# Designing a minibinder for a SnoaL-like protein

Our target is a SnoaL-like protein from Actinomycetes: MNQPTHSVTDRALGAEIAYAIAAQDAEALRRVLSTPVTFRAVTPRRFWDAETAVGAVDIILGTWFGPDKQVTEMTSLATDSVGDVKKVSYRLSVELESGPSVIEQVIYYAETDGQITDLRLVCSGFRPS

Our starting binder is: QKKKVEDLSPEEALDFFMVVYSRTPDDEDFERNADEFAEAYLSGDAEKMYKLLKIAMKANGKTLDDLLQ

Structure prediction before any mutation:
């Protein structure tokens, strides 16, 4: 069967970044983020910013999902668009030192040439499950 | 269609809140308002979401018609 020549990346970049985060995969995250990137995020009572893929990955995998946390499952994933703004939302089950937790994140993003150039994220924080 | 902010689902309200800042970037305003909005979204507090969305729209000169594009 013949099919499109560019089926290599059929998934939206939002799905790719969600899977990279769920896998805690720094290399995959760095591949989907441009440098420069506008990275802006809010978690409970804290604002985060970065201007490079390395800086964004340091926040995501160095702090939010650092070595003391284990993502065990992605229990939901949805992609969408709001006008020209692309969106991905996901829920993760995460094992913390304090016990099992859930976290929800929603990302609104723009892309150029297969990489995310602007990423704005809203995070629920960890909640016991 | 003559939509009011209060006609929005919680997900739509979050979408429009974030689109305001995607289209009119203002990191200081976003930093001031986004934490409380995210908390309201996750607790299911629609009344607070609508209040905060209206504040964000007013501060950034956006109407629902602007955001529905």
């Amino acid at each position: 069967m013949n099919q499109p020549t560019h089926s290599v990346t059929d998934r939206a970049l939002g799905a790719e970044i969600a899977y990279a985060i769920a896998a805690q995969d720094a290399e995959a995250l760095r591949r989907v983020l441009s440098t420069p990137v506008t990275f802006r995020a809010v978690t409970p009572r804290r604002f985060w910013d970065a201007e490079t893929a390395v800086g964004a990955v340091d926040i995501i995998l160095g702090t939010w999902f650092g070595p003391d946390k284990q993502v065990t499952e992605m229990t939901s994933l949805a992609t969408d668009s709001v006008g020209d703004v692309k969106k991905v939302s996901y829920r993760l089950s995460v094992e913390l030192e304090s016990g099992p937790s859930v976290i929800e994140q929603v990302i609104y993003y723009a892309e150029t040439d297969g990489q995310i150039t602007d990423l704005r994220l809203v995070c629920s924080g960890f909640r016991p499950s | 269609q003559k939509k009011k902010v209060e006609d929005l689902s919680p997900e739509e309200a979050l979408d429009f809140f974030m689109v305001v800042y995607s289209r009119t970037p203002d990191d200081e305003d976003f930093e001031r308002n986004a934490d409380e909005f995210a908390e309201a979204y996750l607790s299911g507090d629609a009344e607070k979401m609508y209040k905060l969305l209206k504040i964000a729209m007013k501060a950034n000169g956006k109407t629902l018609d602007d955001l529905l594009q």

Every structure and change in binding here comes from a model's prediction of each variant's interface, and nothing is measured.

## Along the first two helices

We begin by changing the binder's glutamate 31 to arginine, on helix 2, where the glutamate lies against the target's Phe47. With this mutation, the binder is predicted to grip worse, so the start remains our working design. Arginine keeps that contact and forms a salt bridge to the target's Asp49, but it also approaches the target's Arg40. Repulsion between the positive charges may outweigh the gain.

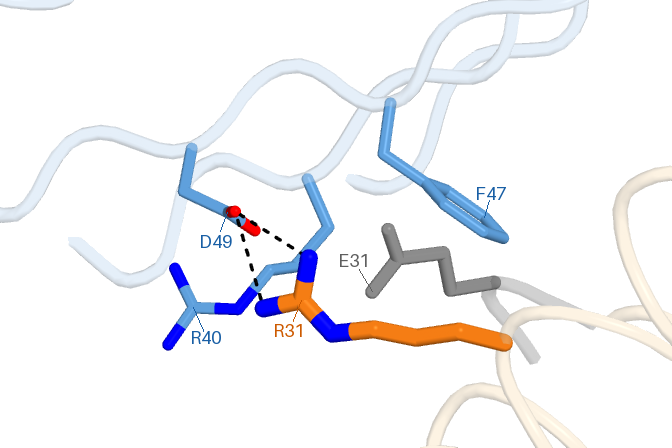
Glutamate 31 (gray) to arginine (orange), with the target's Arg40, Phe47 and Asp49 in blue. Only one of the repeated predictions is pictured each time, with dashes for its possible hydrogen bonds; only those that persist from model to model count as bonds in the text.

Next door, we change phenylalanine 30 to leucine, removing a ring that also touches the target's Phe47. Honestly, this mutant looks like a wash in the prediction, and we leave it. Leucine finds no lasting contact, but the binder shifts, and new interactions with the target's Arg40 and Arg120 may compensate.

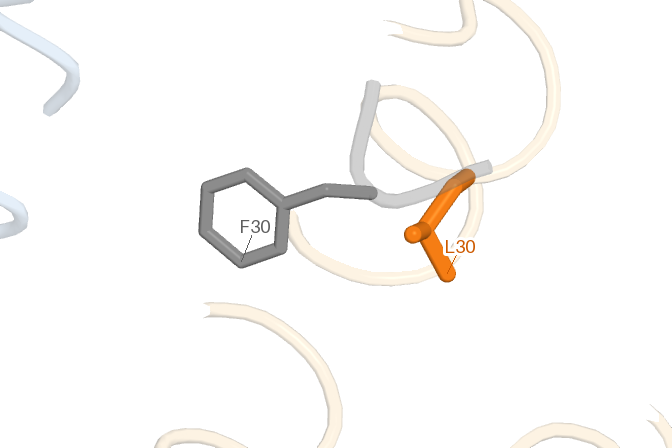
Phenylalanine 30 to leucine, with the old binder overlaid on the new pose and no target residue close enough to draw.

On helix 1, we change methionine 18 to isoleucine. The methionine nestles against the target's Tyr108, Arg120 and Val122. The predicted effect on affinity is severely detrimental. The model can no longer place the binder reliably, perhaps because a shorter, branched side chain fits poorly here.

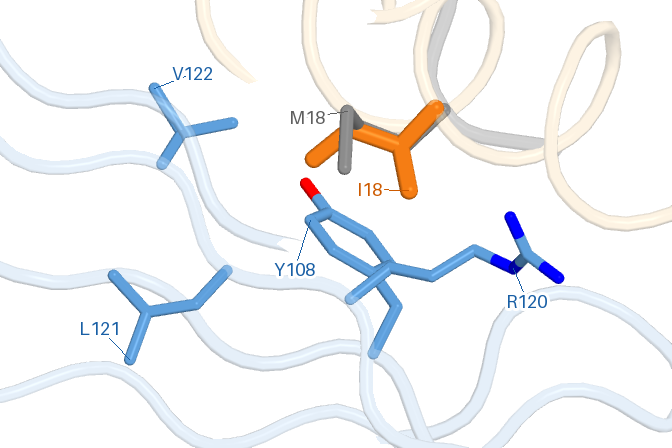
Methionine 18 to isoleucine, overlaid on the earlier pose beside the target's Tyr108, Arg120 and Val122.

Back on helix 2, we change leucine 42 to glutamine, where the binder meets the target's Ser124. With glutamine, the modelled grip is better, and this becomes the working design. The contact partner is unchanged, so the reason is unclear, though an amide may suit that polar loop residue.

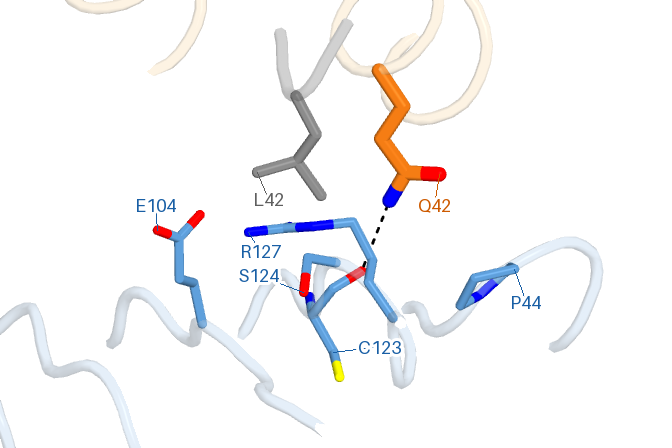
Leucine 42 to glutamine, near the target's Pro44, Ser124 and Arg127.

Now take aspartate 35 to leucine. The aspartate touches the target's Arg45 and hydrogen-bonds to its backbone. This mutant looks like an improvement in predicted binding, and we keep it. Leucine gives up the hydrogen bond but spreads across the target's Arg45, Arg46 and Phe47. The ring and the arginines' hydrocarbon stems probably favor a nonpolar partner.

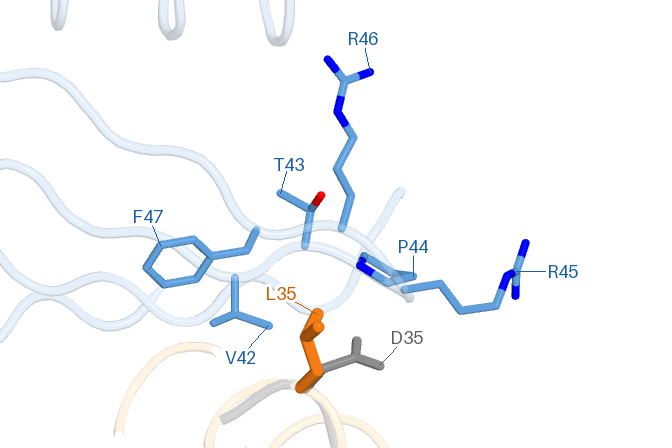
Aspartate 35 to leucine, along the target's Val42 through Phe47.

## Helix 1 and the surface around the target's Tyr108

What about leucine 14 to lysine? The leucine only brushes the target's Val106, Tyr108 and Val122. The expected effect on affinity is strongly detrimental. Lysine hydrogen-bonds to Tyr108, but it puts a positive charge beside a hydrophobic patch and near the target's Lys87, which likely costs much more.

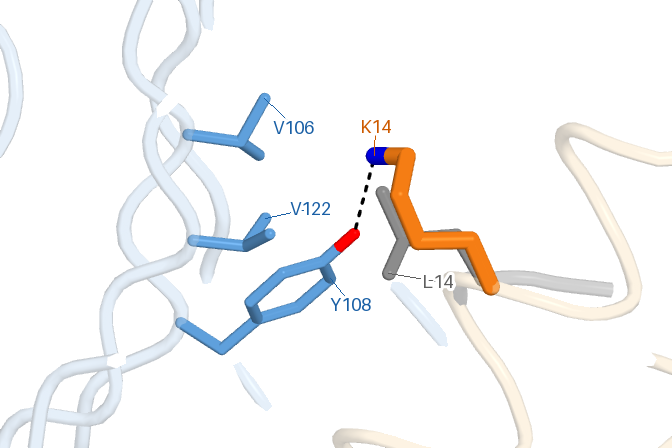
Leucine 14 to lysine, with the target's Val106, Tyr108 and Val122.

One residue along, we change aspartate 15 to serine. The aspartate rests on the target's Val82, forms a salt bridge with its Lys87 and hydrogen-bonds to its Tyr108. With serine, the binder is predicted to grip far worse, and its placement becomes uncertain. Serine presumably lacks the charge and reach to serve both polar partners.

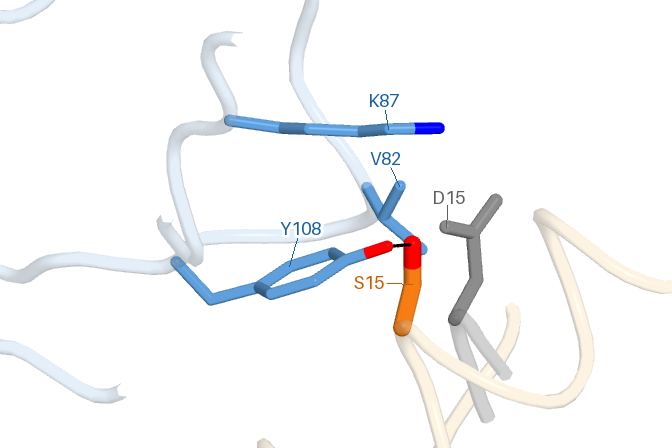
Aspartate 15 to serine, with the target's Val82, Lys87 and Tyr108.

We return to the side chain lying against the target's Tyr108, Arg120 and Val122, changing methionine 18 to leucine. Honestly, the prediction looks like a big step backward, with no dependable binding arrangement. Leucine and isoleucine are both hydrophobic, so methionine's length and flexibility seem to matter.

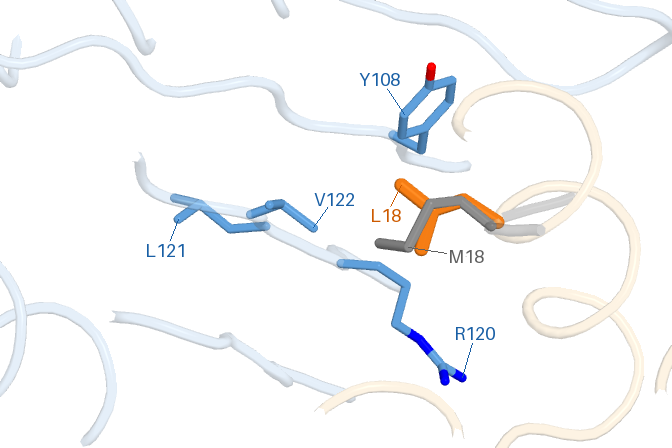
Methionine 18 to leucine, overlaid on the earlier pose beside the target's Tyr108, Arg120 and Val122.

The next design combines aspartate 15 to glutamate, serine 22 to phenylalanine, phenylalanine 30 to leucine and glutamate 31 to leucine. On the target, the first two original residues cover Val82, Val85, Lys87 and Tyr108, and the others cover Arg40, Phe47 and Arg120. The computed effect on affinity is very detrimental. With no trustworthy pose and four mutations at once, we cannot assign blame.

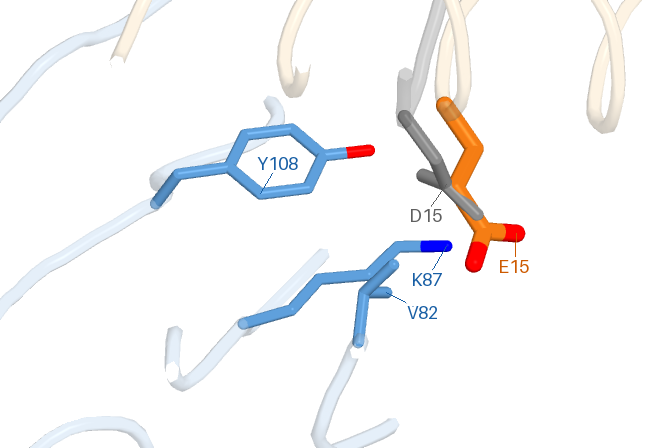
Aspartate 15 to glutamate, with the target's Val82, Lys87 and Tyr108.

Now we change arginine 23 to leucine, removing a salt bridge to the target's Asp84. With this mutation, the predicted grip weakens. Leucine finds no steady partner, and the binder's Asp27 also loses its bridges to the target's Arg40 and Arg120. The combined loss may be what hurts.

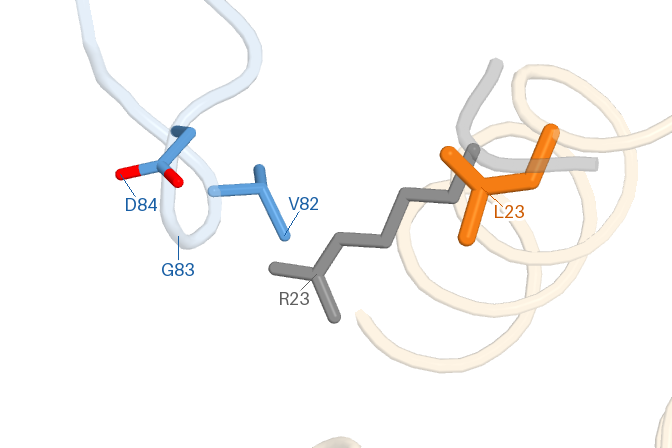
Arginine 23 to leucine, beside the target's Val82, Gly83 and Asp84.

## Helix 2 and the surface around the target's Val42

Consider alanine 34 to aspartate, where the small methyl group just grazes the target's Val42. In the model, this mutant looks like a step backward. Aspartate presses on Val42 and pairs with the target's Arg120, while the binder's Asp27 loses both its salt bridges. The new pairing may simply displace existing ones.

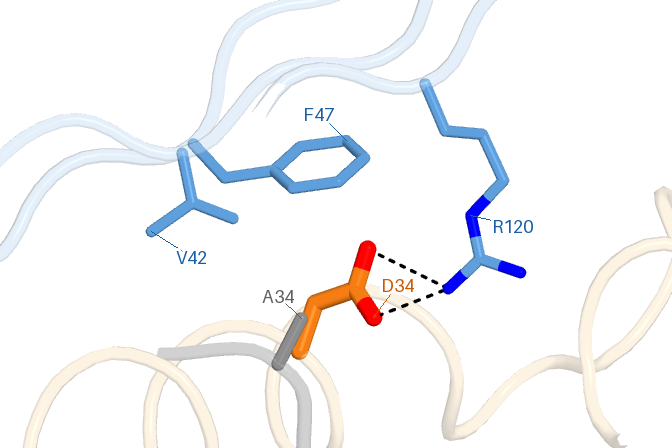
Alanine 34 to aspartate, with the target's Val42, Phe47 and Arg120.

At that same light contact, we try alanine 34 to asparagine. The predicted effect on affinity is again detrimental, so alanine stays. Asparagine hardly reaches the target's Val42, and the binder's Asp27 and Phe30 lose their interactions with the target's Arg120. Charged or neutral, a larger polar group here seems to disturb its neighbors.

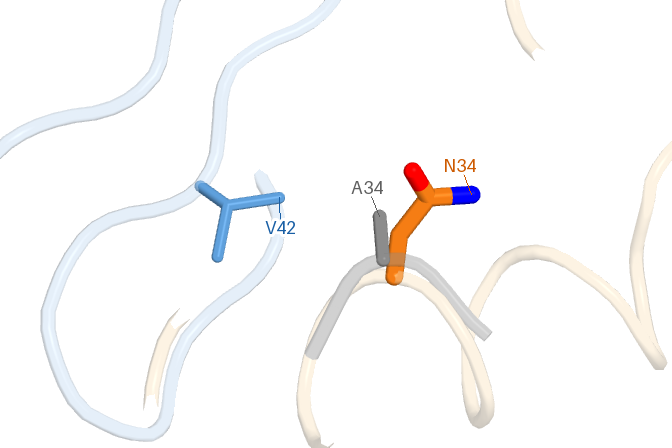
Alanine 34 to asparagine, beside the target's Val42.

A turn further on, we change alanine 38 to asparagine. This alanine also sits against the target's Val42. With asparagine here, the binder is predicted to grip better, and we carry it forward. It keeps that contact, reaches the target's Val122 and hydrogen-bonds to the backbone of its Cys123. The amide probably helps because here it has a partner within reach.

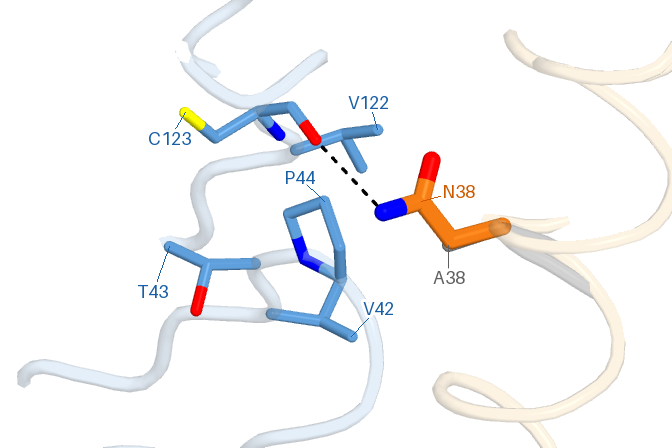
Alanine 38 to asparagine, with the target's Val42, Val122 and Cys123.

Next comes glutamate 39 to glycine, removing a side chain that skims the target's Arg45. Honestly, predicted binding looks like a wash, so glutamate stays. Glycine makes no lasting contact, but there is probably little to lose. The bridge from the binder's Arg23 to the target's Asp84 also disappears, suggesting that this bridge alone is dispensable.

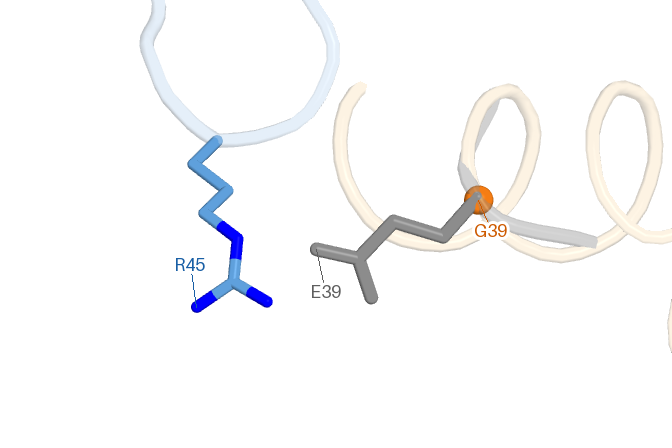
Glutamate 39 to glycine, beside the target's Arg45.

## Across the binding face and beyond

Now we combine aspartate 15 to leucine, methionine 18 to arginine, glutamate 31 to aspartate and leucine 35 to tyrosine. The first two original residues share the target's Tyr108, and the others share its Phe47. The expected effect on affinity is heavily detrimental, and no reliable complex emerges. Replacing the sensitive Asp15 and Met18 is a plausible cause, though nothing isolates it.

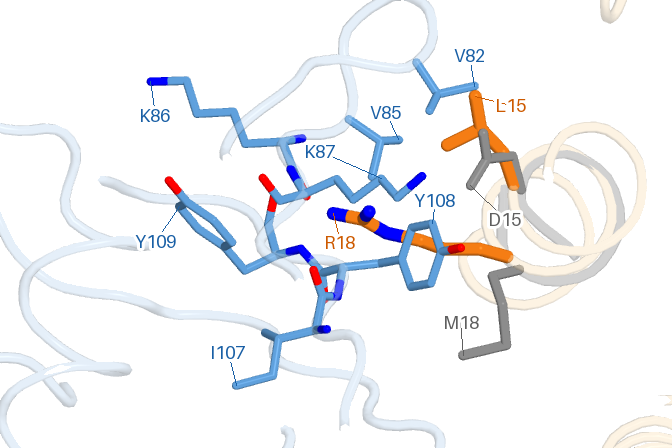
Methionine 18 to arginine and aspartate 15 to leucine, overlaid on the earlier pose near the target's Val82, Lys87 and Tyr108.

Another design takes methionine 18 to arginine, valine 19 to histidine, tyrosine 21 to glutamine and glutamate 31 to aspartate. On the target, the methionine meets Tyr108, Arg120 and Val122, the valine covers Val82 and Val85, the tyrosine grazes Arg120, and the glutamate touches Phe47. With these mutations, the computed grip is far worse and the pose is uncertain. Making helix 1's hydrophobic face more polar may be responsible, but we cannot separate the effects.

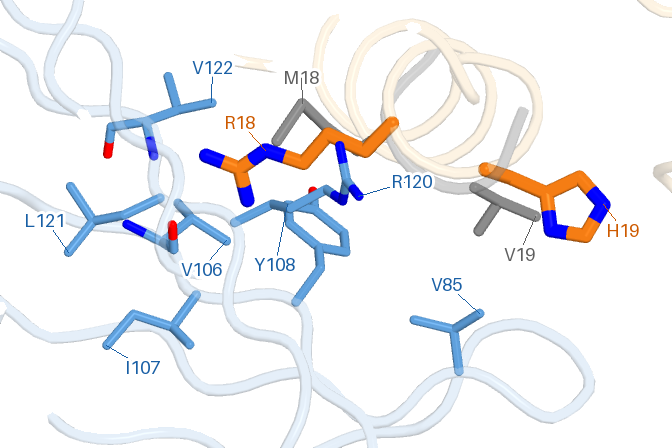
Methionine 18 to arginine and valine 19 to histidine, overlaid on the earlier pose near the target's Val85, Tyr108 and Arg120.

Then we try tyrosine 21 to alanine, serine 22 to isoleucine, phenylalanine 30 to tyrosine and leucine 68 to glutamine. On the target, the old tyrosine brushes Arg120, the serine touches Val85, and the phenylalanine meets Arg40, Phe47 and Arg120. The leucine has no steady partner. This mutant looks like an improvement in predicted binding, and becomes the working design.

The binder's Ala21 hydrogen-bonds through its backbone to the target's Arg120, and its Ile22 spans the target's Val85, Tyr108, Tyr109 and Arg120. The binder's Tyr30 keeps the old ring's partners, while its Gln68 stays uninvolved. Fuller packing and the hydrogen bond may both help, but no single mutation can take the credit.

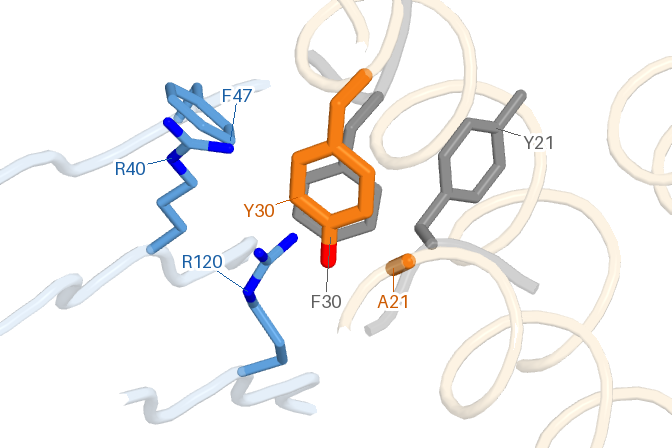
Phenylalanine 30 to tyrosine and tyrosine 21 to alanine, with the target's Arg40, Phe47 and Arg120.

Over on helix 4, we change aspartate 65 to glutamate, at a position with no stable target contact. Essentially no effect on affinity is expected, and we keep aspartate. Glutamate does not engage the target either, which probably explains the result.

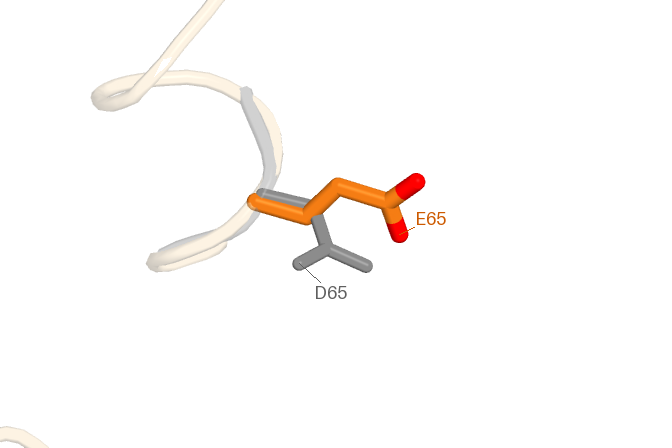
Aspartate 65 to glutamate, with no target residue close enough to draw.

## The whole interface

Our best design carries Ala21, Ile22, Tyr30, Leu35, Asn38, Gln42 and Gln68. It is predicted to bind far better than the start, with a confidently modelled interface.

Its sequence is: QKKKVEDLSPEEALDFFMVVAIRTPDDEDYERNALEFNEAYQSGDAEKMYKLLKIAMKANGKTLDDLQQ

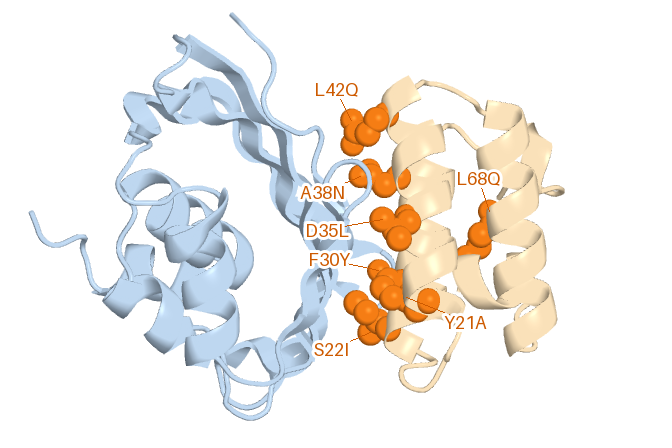
The final complex, with the target pale blue, the binder pale orange and side chains that differ from the start as orange spheres.

So what does this target want? On the binder's helix 1, the predictions favor a nonpolar residue at 14, aspartate at 15 to engage the target's Lys87 and Tyr108, and flexible methionine at 18 against its Tyr108 and Arg120. The binder's Val19 and Ile22 extend that hydrophobic face, although the support for Ile22 is shared with Ala21, Tyr30 and Gln68.

On helix 2, they favor a small alanine at 34, hydrophobic leucine at 35 against the target's Arg45 through Phe47, asparagine at 38 to hydrogen-bond with the target's backbone at Val42 and Cys123, and polar glutamine at 42 beside its Ser124.

They disfavor positive charges at binder positions 14 and 31, serine at 15, branched replacements at 18, leucine in place of Arg23, and larger polar groups at 34. Even a new salt bridge can come with weaker predicted binding, so check what it displaces and which charges sit beside it.